# A helical minibinder against a DUF1059 domain-containing protein

The starting design was a 92-residue minibinder that sat with its third and fourth helices against a DUF1059 domain-containing protein from the PVC group. All structures and binding changes here were predicted by a model, not measured.

Target sequence: MNATFGGRRTEREMTMSNLNVQLCPETGICSIVKADGHKIDLMPDEVNALRDAAGDQEAIRNALAEVDPDFAGGLEPGEIAQVSKRLK

Starting binder sequence: SPEEIRKREQLRLKKAIGNLLIAMAQADDKKAERYKKEIESLIPKVSKNSARMLKYMLEQVDEAIGAGLSEKERKEALKFFNNLKQQLIRSQ

Predicted structure:
């Protein structure tokens, strides 16, 4: 069995701005919650896709829109930058 | 009522996941496959976000069942699945 189970040693990030971004070290799933309560859970390969898109605001918005277009469409550019920074 | 139906289906899902994890702990692949199928039948009845998490869980279950895990590896996989179960419950 490949060691694909469980997130590894990612510590929780301090919440900044309007978003709560938390990466679970046990599962590798990242939860992002907007101020209005809209929540999305990203699977580990989706988290990696966002990391690969870091520094490109449109690439990040597009990757999120693949998961939930309504969630992605409502993000401000500063929130997108926060996601990129938190997932580095 | 729609609310009672939703609560009933959430309980069915929670029980099916719990039973899946018990079957995996027992290395009972036949039981695990049965509960995996029950979870699959519930996927159309949950939120889009929960459905994505369940599909991810079931993919990982398939890998674990097919891998011939050692006892140590099975224990580690169950820790992962228990954590994933808790995240799924919290996301509902």
């Amino acid at each position: 069995m490949n060691a694909t189970f469980g997130g590894r040693r990612t510590e929780r990030e301090m919440t900044m701005s309007n978003l709560n971004v938390q990466l679970c070290p046990e599962t590798g799933i990242c939860s992002i919650v907007k101020a209005d309560g809209h929540k999305i859970d990203l699977m580990p390969d989706e988290v990696n896709a966002l990391r690969d898109a870091a520094g490109d605001q449109e690439a990040i918005r597009n990757a999120l829109a693949e998961v939930d277009p309504d969630f992605a469409g409502g993000l401000e550019p500063g929130e997108i930058a926060q996601v990129s920074k938190r997932l580095k | 009522s729609p609310e009672e139906i939703r609560k009933r289906e959430q309980l069915r899902l929670k029980k099916a996941i719990g039973n899946l994890l018990i079957a995996m702990a027992q290395a009972d692949d036949k039981k695990a496959e049965r509960y995996k199928k029950e979870i699959e039948s519930l996927i159309p009845k949950v939120s889009k976000n929960s459905a994505r998490m369940l599909k991810y869980m079931l993919e990982q279950v398939d890998e674990a069942i097919g891998a011939g895990l050692s006892e140590k590896e099975r224990k580690e996989a169950l820790k992962f699945f228990n954590n994933l179960k808790q995240q799924l419950i919290r996301s509902q």

On binder helix 3, N49 and R52 hydrogen-bonded to the backbone of target strand residue D41, whose side chain also bonded to N49, with M53 resting alongside. R52 also formed a salt bridge with target E46 and touched V67, while binder Y56 covered target I29, M43 and P44.

On helix 4, F80 and N83 met target loop residues T27 and E26, respectively. Binder Q87 lay against target C24, T27 and I29, hydrogen-bonding to T27, and binder S91 bonded to target K39 and D41. Each variant was made from the running best, and only improvements were carried forward.

## The two contacting helices

Changing F to M at position 81 left the design about as likely to bind, by the model. Neither side chain at this helix 4 position made steady contact with the target, which probably explains the indifference. The starting design remained the running best.

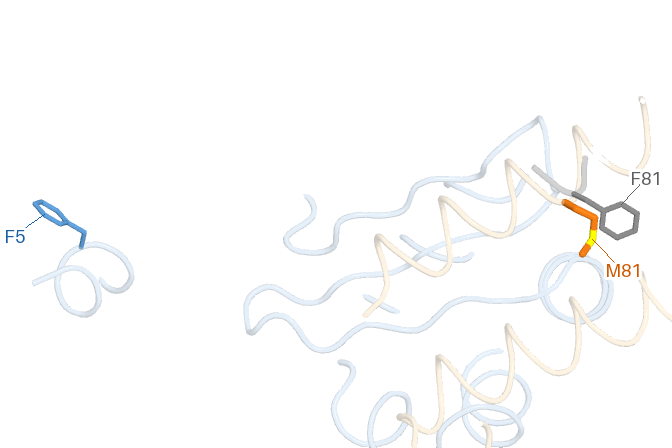
F to M at position 81 with target F5, showing the old side chain in gray, the new one in orange and the target residue in blue. Here and below, any dashes link polar atoms that lie close in one sampled model; the discussion ignores those that don't recur across predictions.

Y to L at position 56, together with A to V at position 64, also made little difference to the predicted chance of binding. Leucine still reached target I29 and P44 but not M43, which binder R52 now touched; position 64 stayed off the interface. Binder N83 gained target C24, while N49 lost its bond to the target D41 backbone and S91 its bond to target K39. Gains and losses may have cancelled.

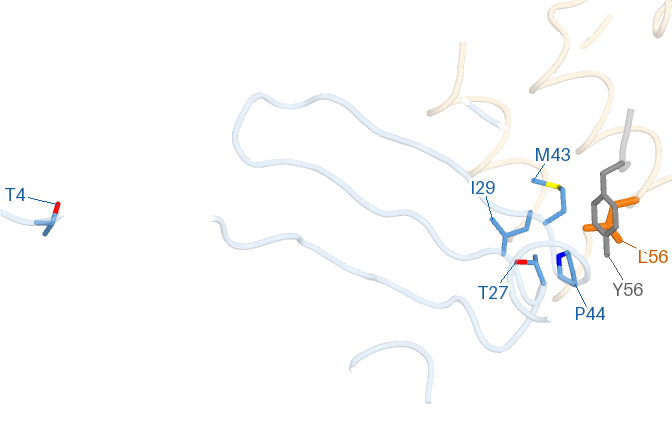
Y to L at position 56, with target T4, T27, I29, M43 and P44.

With N to H at position 83, the model judged the binder more likely to bind. Both residues leaned on E26 in the target loop, so the contacts do not explain the gain, though a flat imidazole ring may cover the glutamate better than a small amide. H83 entered the running best.

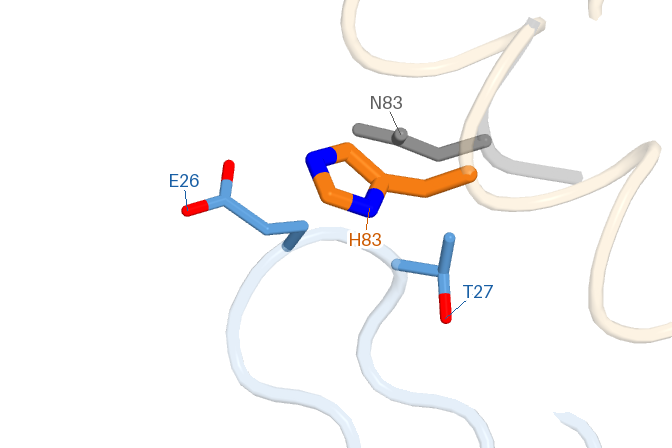
N to H at position 83, with target E26 and T27.

Y to V at position 56 made binding much less likely in the model. Tyrosine had spanned target I29, M43 and P44, whereas the valine variant could not be placed reliably. Since leucine had been tolerated, the likely trouble was valine's short reach or its beta branching, which suits helices poorly.

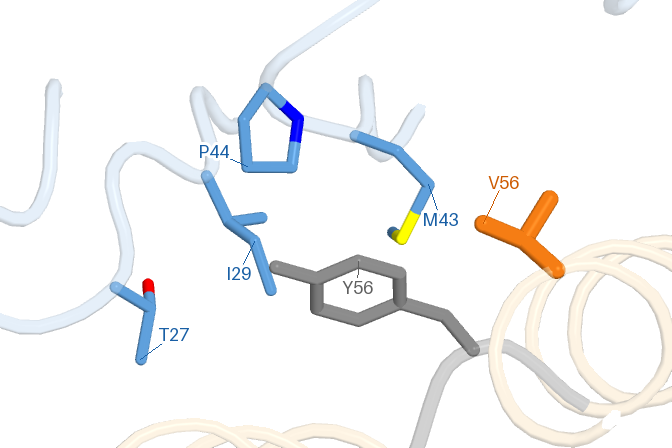
Y to V at position 56, with target T27, I29, M43 and P44.

## Around the target's T27 loop and adjoining strands

The variant with Q to K at position 87 was less likely to bind, by the model. Lysine stayed against target C24 and I29 but gave up T27, hydrogen bond included. Binder Y56 also slipped off target I29, and S91 lost its bond to target D41. A long, charged side chain may sit awkwardly on this largely nonpolar patch.

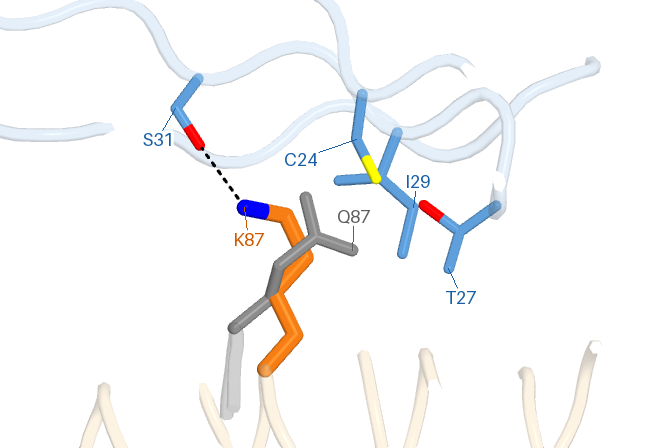
Q to K at position 87, with target C24, T27, I29 and S31.

Pairing K to F at position 48 with Q to M at position 87 lowered the predicted likelihood of binding. F48 settled on target V67, which lysine had only grazed, and binder L84 closed up to target T27. Methionine kept glutamine's neighbours but lacked its hydrogen bond. The added nonpolar contact brought no net benefit, and neither edit can be blamed alone.

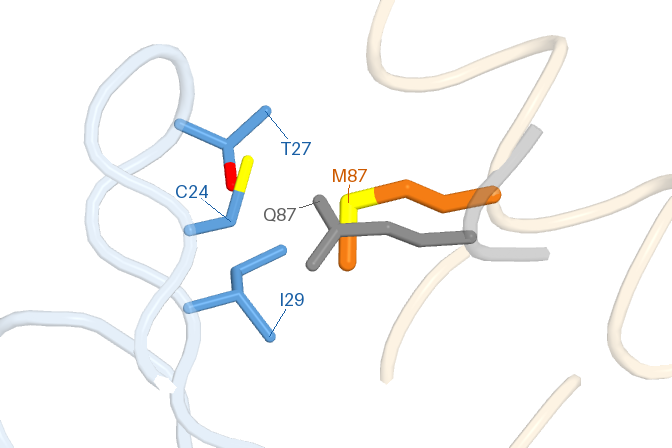
Q to M at position 87, with target C24, T27 and I29.

After L to K at position 84, the design was far less likely to bind, by the model. Leucine had only brushed target T27 and I29, yet lysine left no dependable binding arrangement. L84 may support the packing of the binder's own helices, or lie where a charge would be buried.

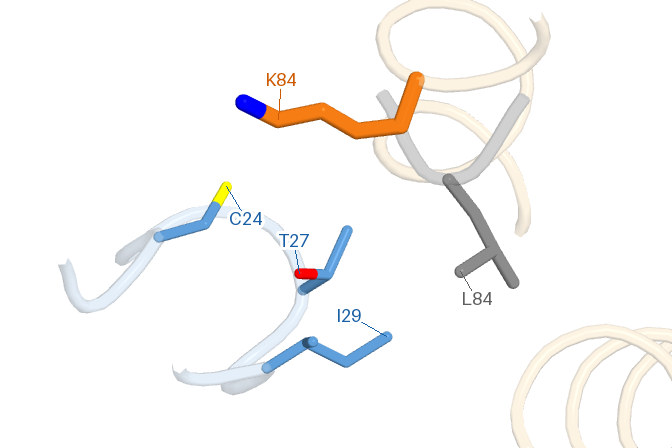
L to K at position 84, laid onto the earlier design's pose, with target C24, T27 and I29.

M to G at position 53, combined with L to I at position 84, sharply reduced the modelled chance of binding. M53 had rested on target D41, and the variant gave no trustworthy complex for comparison. Glycine removes a side chain and loosens helices, while isoleucine adds branching near the backbone; either could have been responsible.

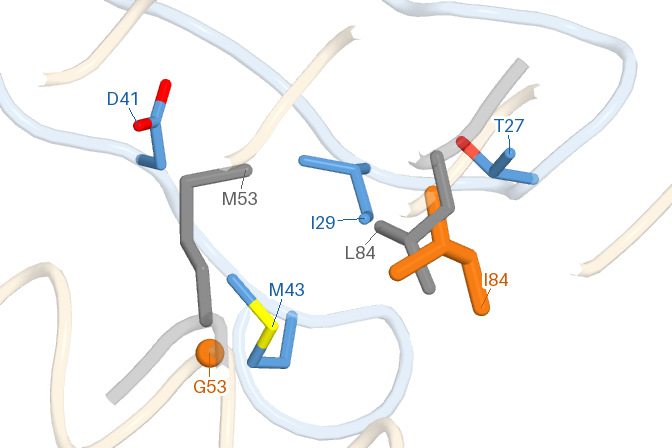
M to G at position 53 and L to I at position 84, with target T27, I29, D41 and M43.

F to Y at position 80 made the binder neither more nor less likely to bind, by the model. The ring lay on target T27 as before, and the added hydroxyl found no hydrogen-bond partner on the target. The running best kept F80.

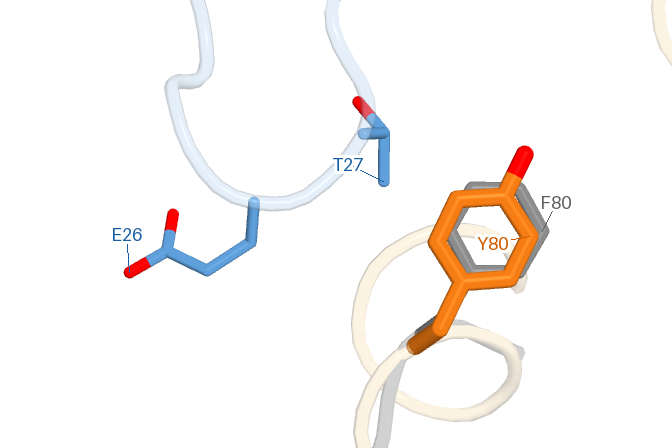
F to Y at position 80, with target E26 and T27.

A variant carrying M to Y at position 53 and F to L at position 80 was predicted to be much less likely to bind. The original residues had touched target D41 and T27, respectively, but the model now found no convincing placement. Tyrosine might have crowded the strand, or leucine might have covered the loop poorly.

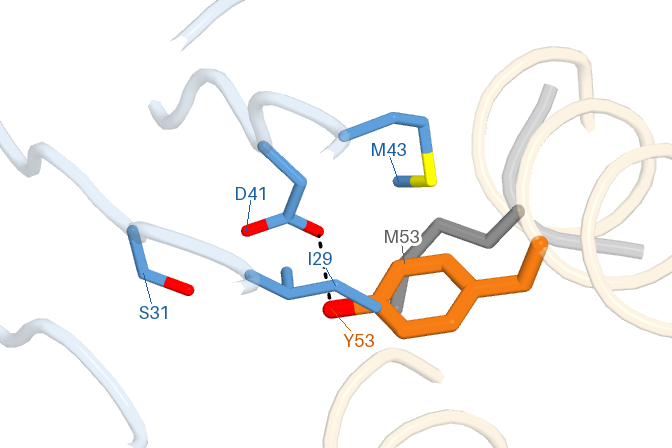
M to Y at position 53, with target I29, S31, D41 and M43.

By the model, Q to R at position 87 made binding far less likely. Arginine kept target I29 but left C24 and T27, instead hydrogen-bonding to S31 and forming a salt bridge with D41. Binder L84 gained target T27, but as with lysine at 87, Y56 lost target I29 and S91 its bond to target D41. The new salt bridge apparently did not repay what it disturbed.

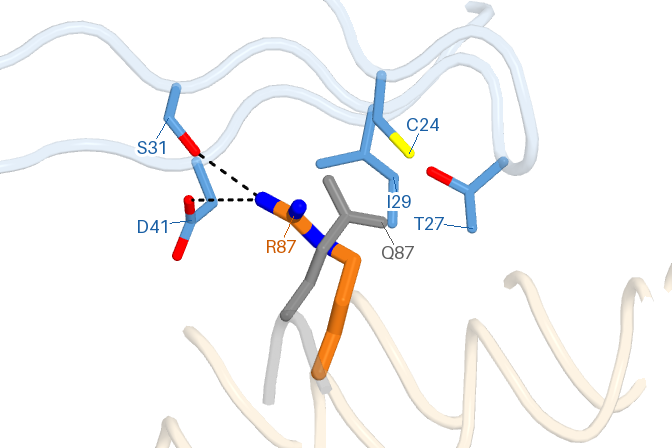
Q to R at position 87, with target C24, T27, I29, S31 and D41.

## Helix 3 along target I40 to P44

N to H at position 49 left the design much less likely to bind in the model. Asparagine had nestled against target I40 and D41, bonding to both the backbone and side chain of D41. With histidine, the binder's placement became uncertain, suggesting that the larger ring could not reproduce the amide's geometry.

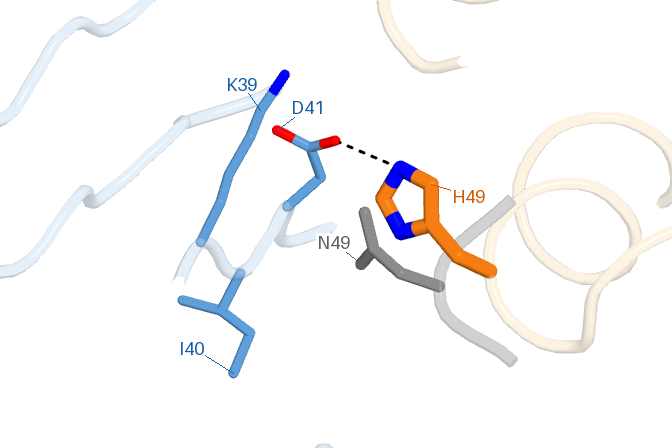
N to H at position 49, with target K39, I40 and D41.

Y to W at position 56 raised the predicted likelihood of binding. Tryptophan lay over the same target residues, I29, M43 and P44. Its broader ring plausibly covered this hydrophobic surface more fully, and aromatic rings pair well with both methionine and proline. W56 joined H83 in the running best.

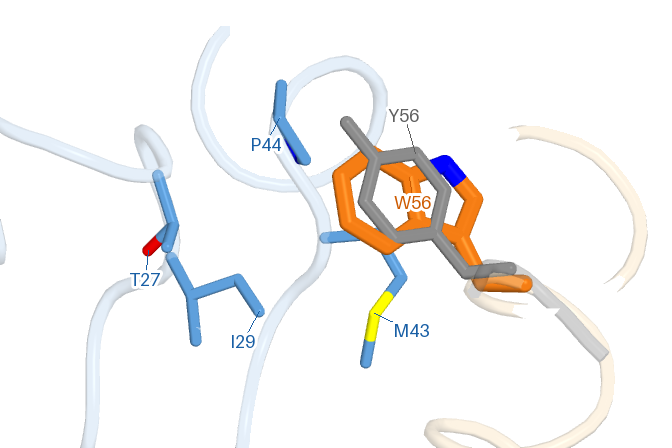
Y to W at position 56, with target T27, I29, M43 and P44.

With N to T at position 49 and L to V at position 84, binding became far less likely, by the model. Threonine touched target D41 but lost I40 and the hydrogen bonds. V84 moved against target T27, while binder Q87 let go of target C24 and T27. Both helices were affected, so the cost cannot be assigned to one edit.

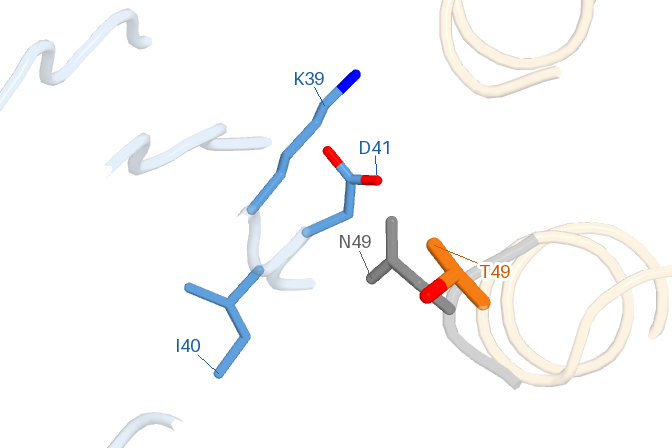
N to T at position 49, with target K39, I40 and D41.

The model found M to I at position 53, with W to Y at position 56, much less likely to bind. Position 53 kept target D41 but lost M43, which it touched in the running best, and position 56 lost target I29. Binder Q87 swung from target C24 and T27 to S31, while L84 met target T27 and R90 made a backbone hydrogen bond with target K39. Removing tryptophan probably cost something, and isoleucine may have added to it.

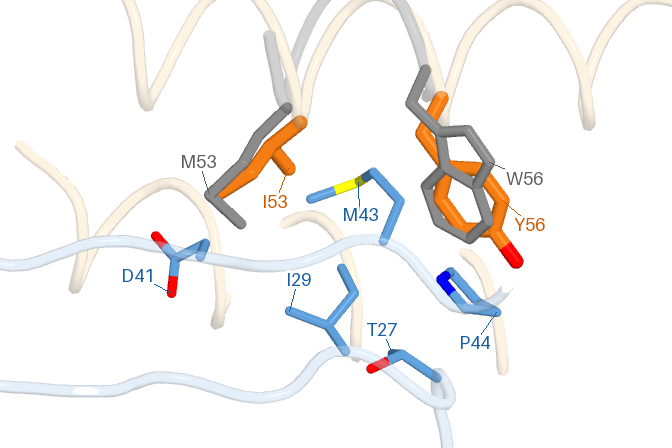
W to Y at position 56 and M to I at position 53, with target T27, I29, D41, M43 and P44.

## From the target loop across to D41

Changing F to H at position 80 made the design far less likely to bind, by the model. Histidine stayed on target T27 and even added a hydrogen bond to the backbone of E26, so the contacts do not account for the drop. Given that tyrosine was tolerated, the position may need a larger, less polar ring.

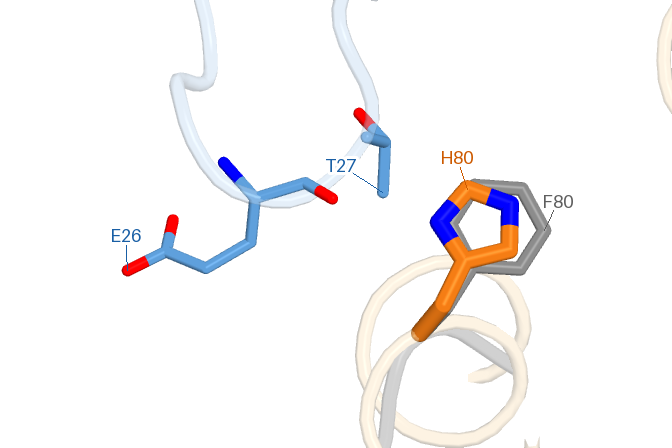
F to H at position 80, with target E26 and T27.

Together, Q to I at position 87 and R to E at position 90 made binding more likely in the model. Glutamine had been touching target C24 and bonding to T27; isoleucine sat on C24 and I29, a nonpolar pair that plausibly suited it. Binder R52 also gained target M43. E90, like arginine, only skimmed target K39, though its charge was now complementary. Both edits were carried forward, their shares unresolved by this variant.

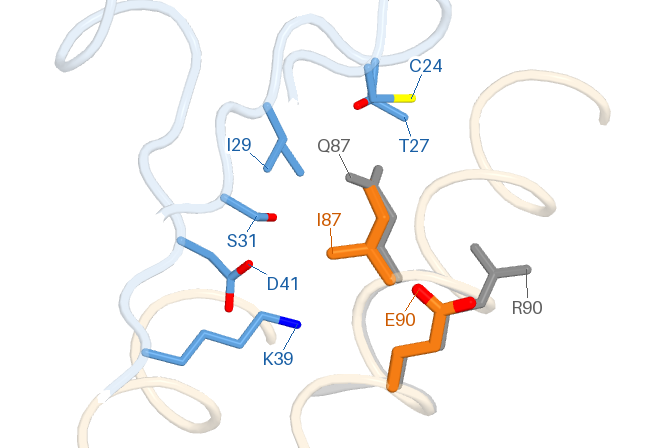
Q to I at position 87 and R to E at position 90, with target C24, T27, I29, S31, K39 and D41.

M to L at position 53 gave a design that was more likely to bind, by the model. Both side chains rested on target D41, leaving no obvious explanation in the contacts. Leucine favors helices and is less flexible than methionine, without isoleucine's beta branch, so it may have fitted more steadily. The running best took on L53.

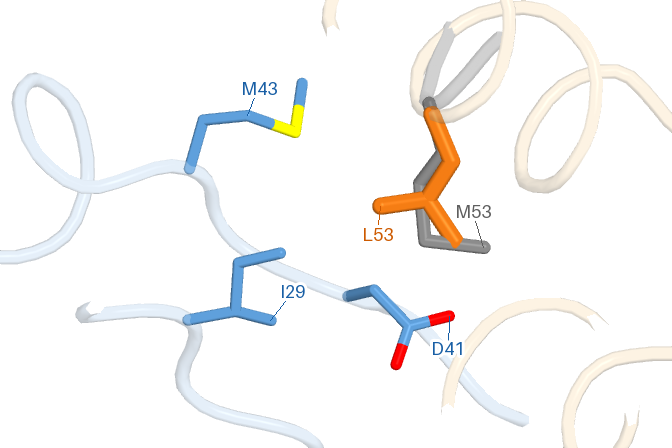
M to L at position 53, with target I29, D41 and M43.

I to Q at position 87 reduced the predicted chance of binding. Glutamine kept target C24 and I29 and recovered its hydrogen bond to T27. Because E90 stayed in place, this variant showed that isoleucine contributed in its own right. A compact hydrophobic fit seems to have been worth more here than the hydrogen bond.

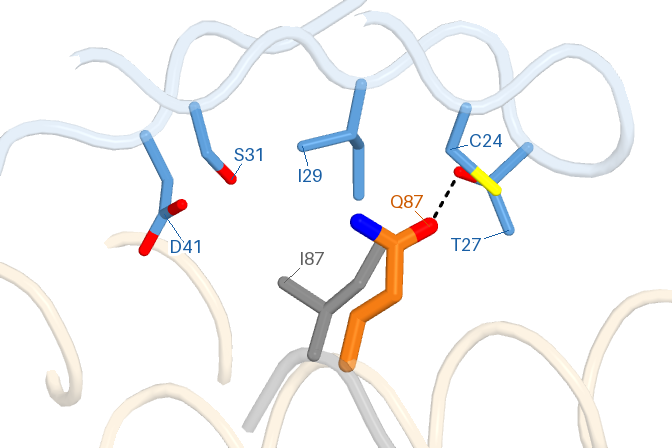
I to Q at position 87, with target C24, T27, I29, S31 and D41.

## The whole interface

The best design overall carried L53, W56, H83, I87 and E90, and by the model it was far more likely to bind than the start.

Final binder sequence: SPEEIRKREQLRLKKAIGNLLIAMAQADDKKAERYKKEIESLIPKVSKNSARLLKWMLEQVDEAIGAGLSEKERKEALKFFNHLKQILIESQ

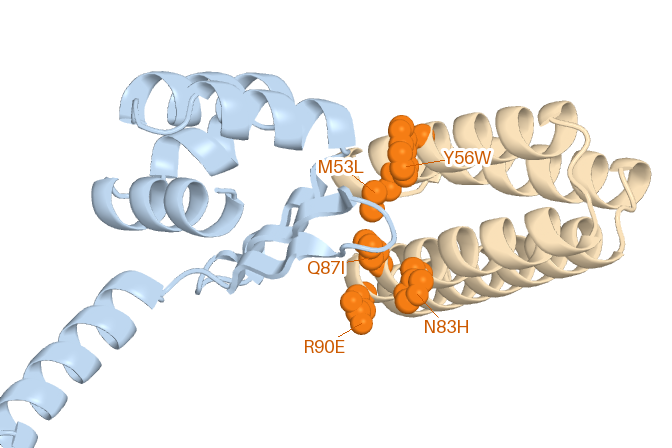
The final complex, with the target pale blue, the binder pale orange and side chains that differ from the start as orange spheres.

On binder helix 3, the predictions favored a polar anchor beside a broad hydrophobic contact. The small amide of N49 bonded to target D41, supported by R52, which also paired with target E46 but was never varied. Leucine did best at position 53, and tryptophan at 56, over target I29, M43 and P44.

On helix 4, they favored phenylalanine or tyrosine at 80 against target T27, histidine at 83 against target E26, leucine retained at 84, and isoleucine at 87 on target C24 and I29. In the final design, binder E90 made a backbone hydrogen bond with target K39, and S91 bonded to target K39 and D41, though neither position was tested alone.

The predictions argued against histidine at 49 or 80, valine at 56, and positive charge at 84 or 87, and less certainly against the replacements at 49, 53, 80 and 84 that fared poorly in pairs. Overall, they favored preserving the hydrogen bonds to target D41 and refining the nonpolar fit beside them, over adding polar contacts at the expense of that fit.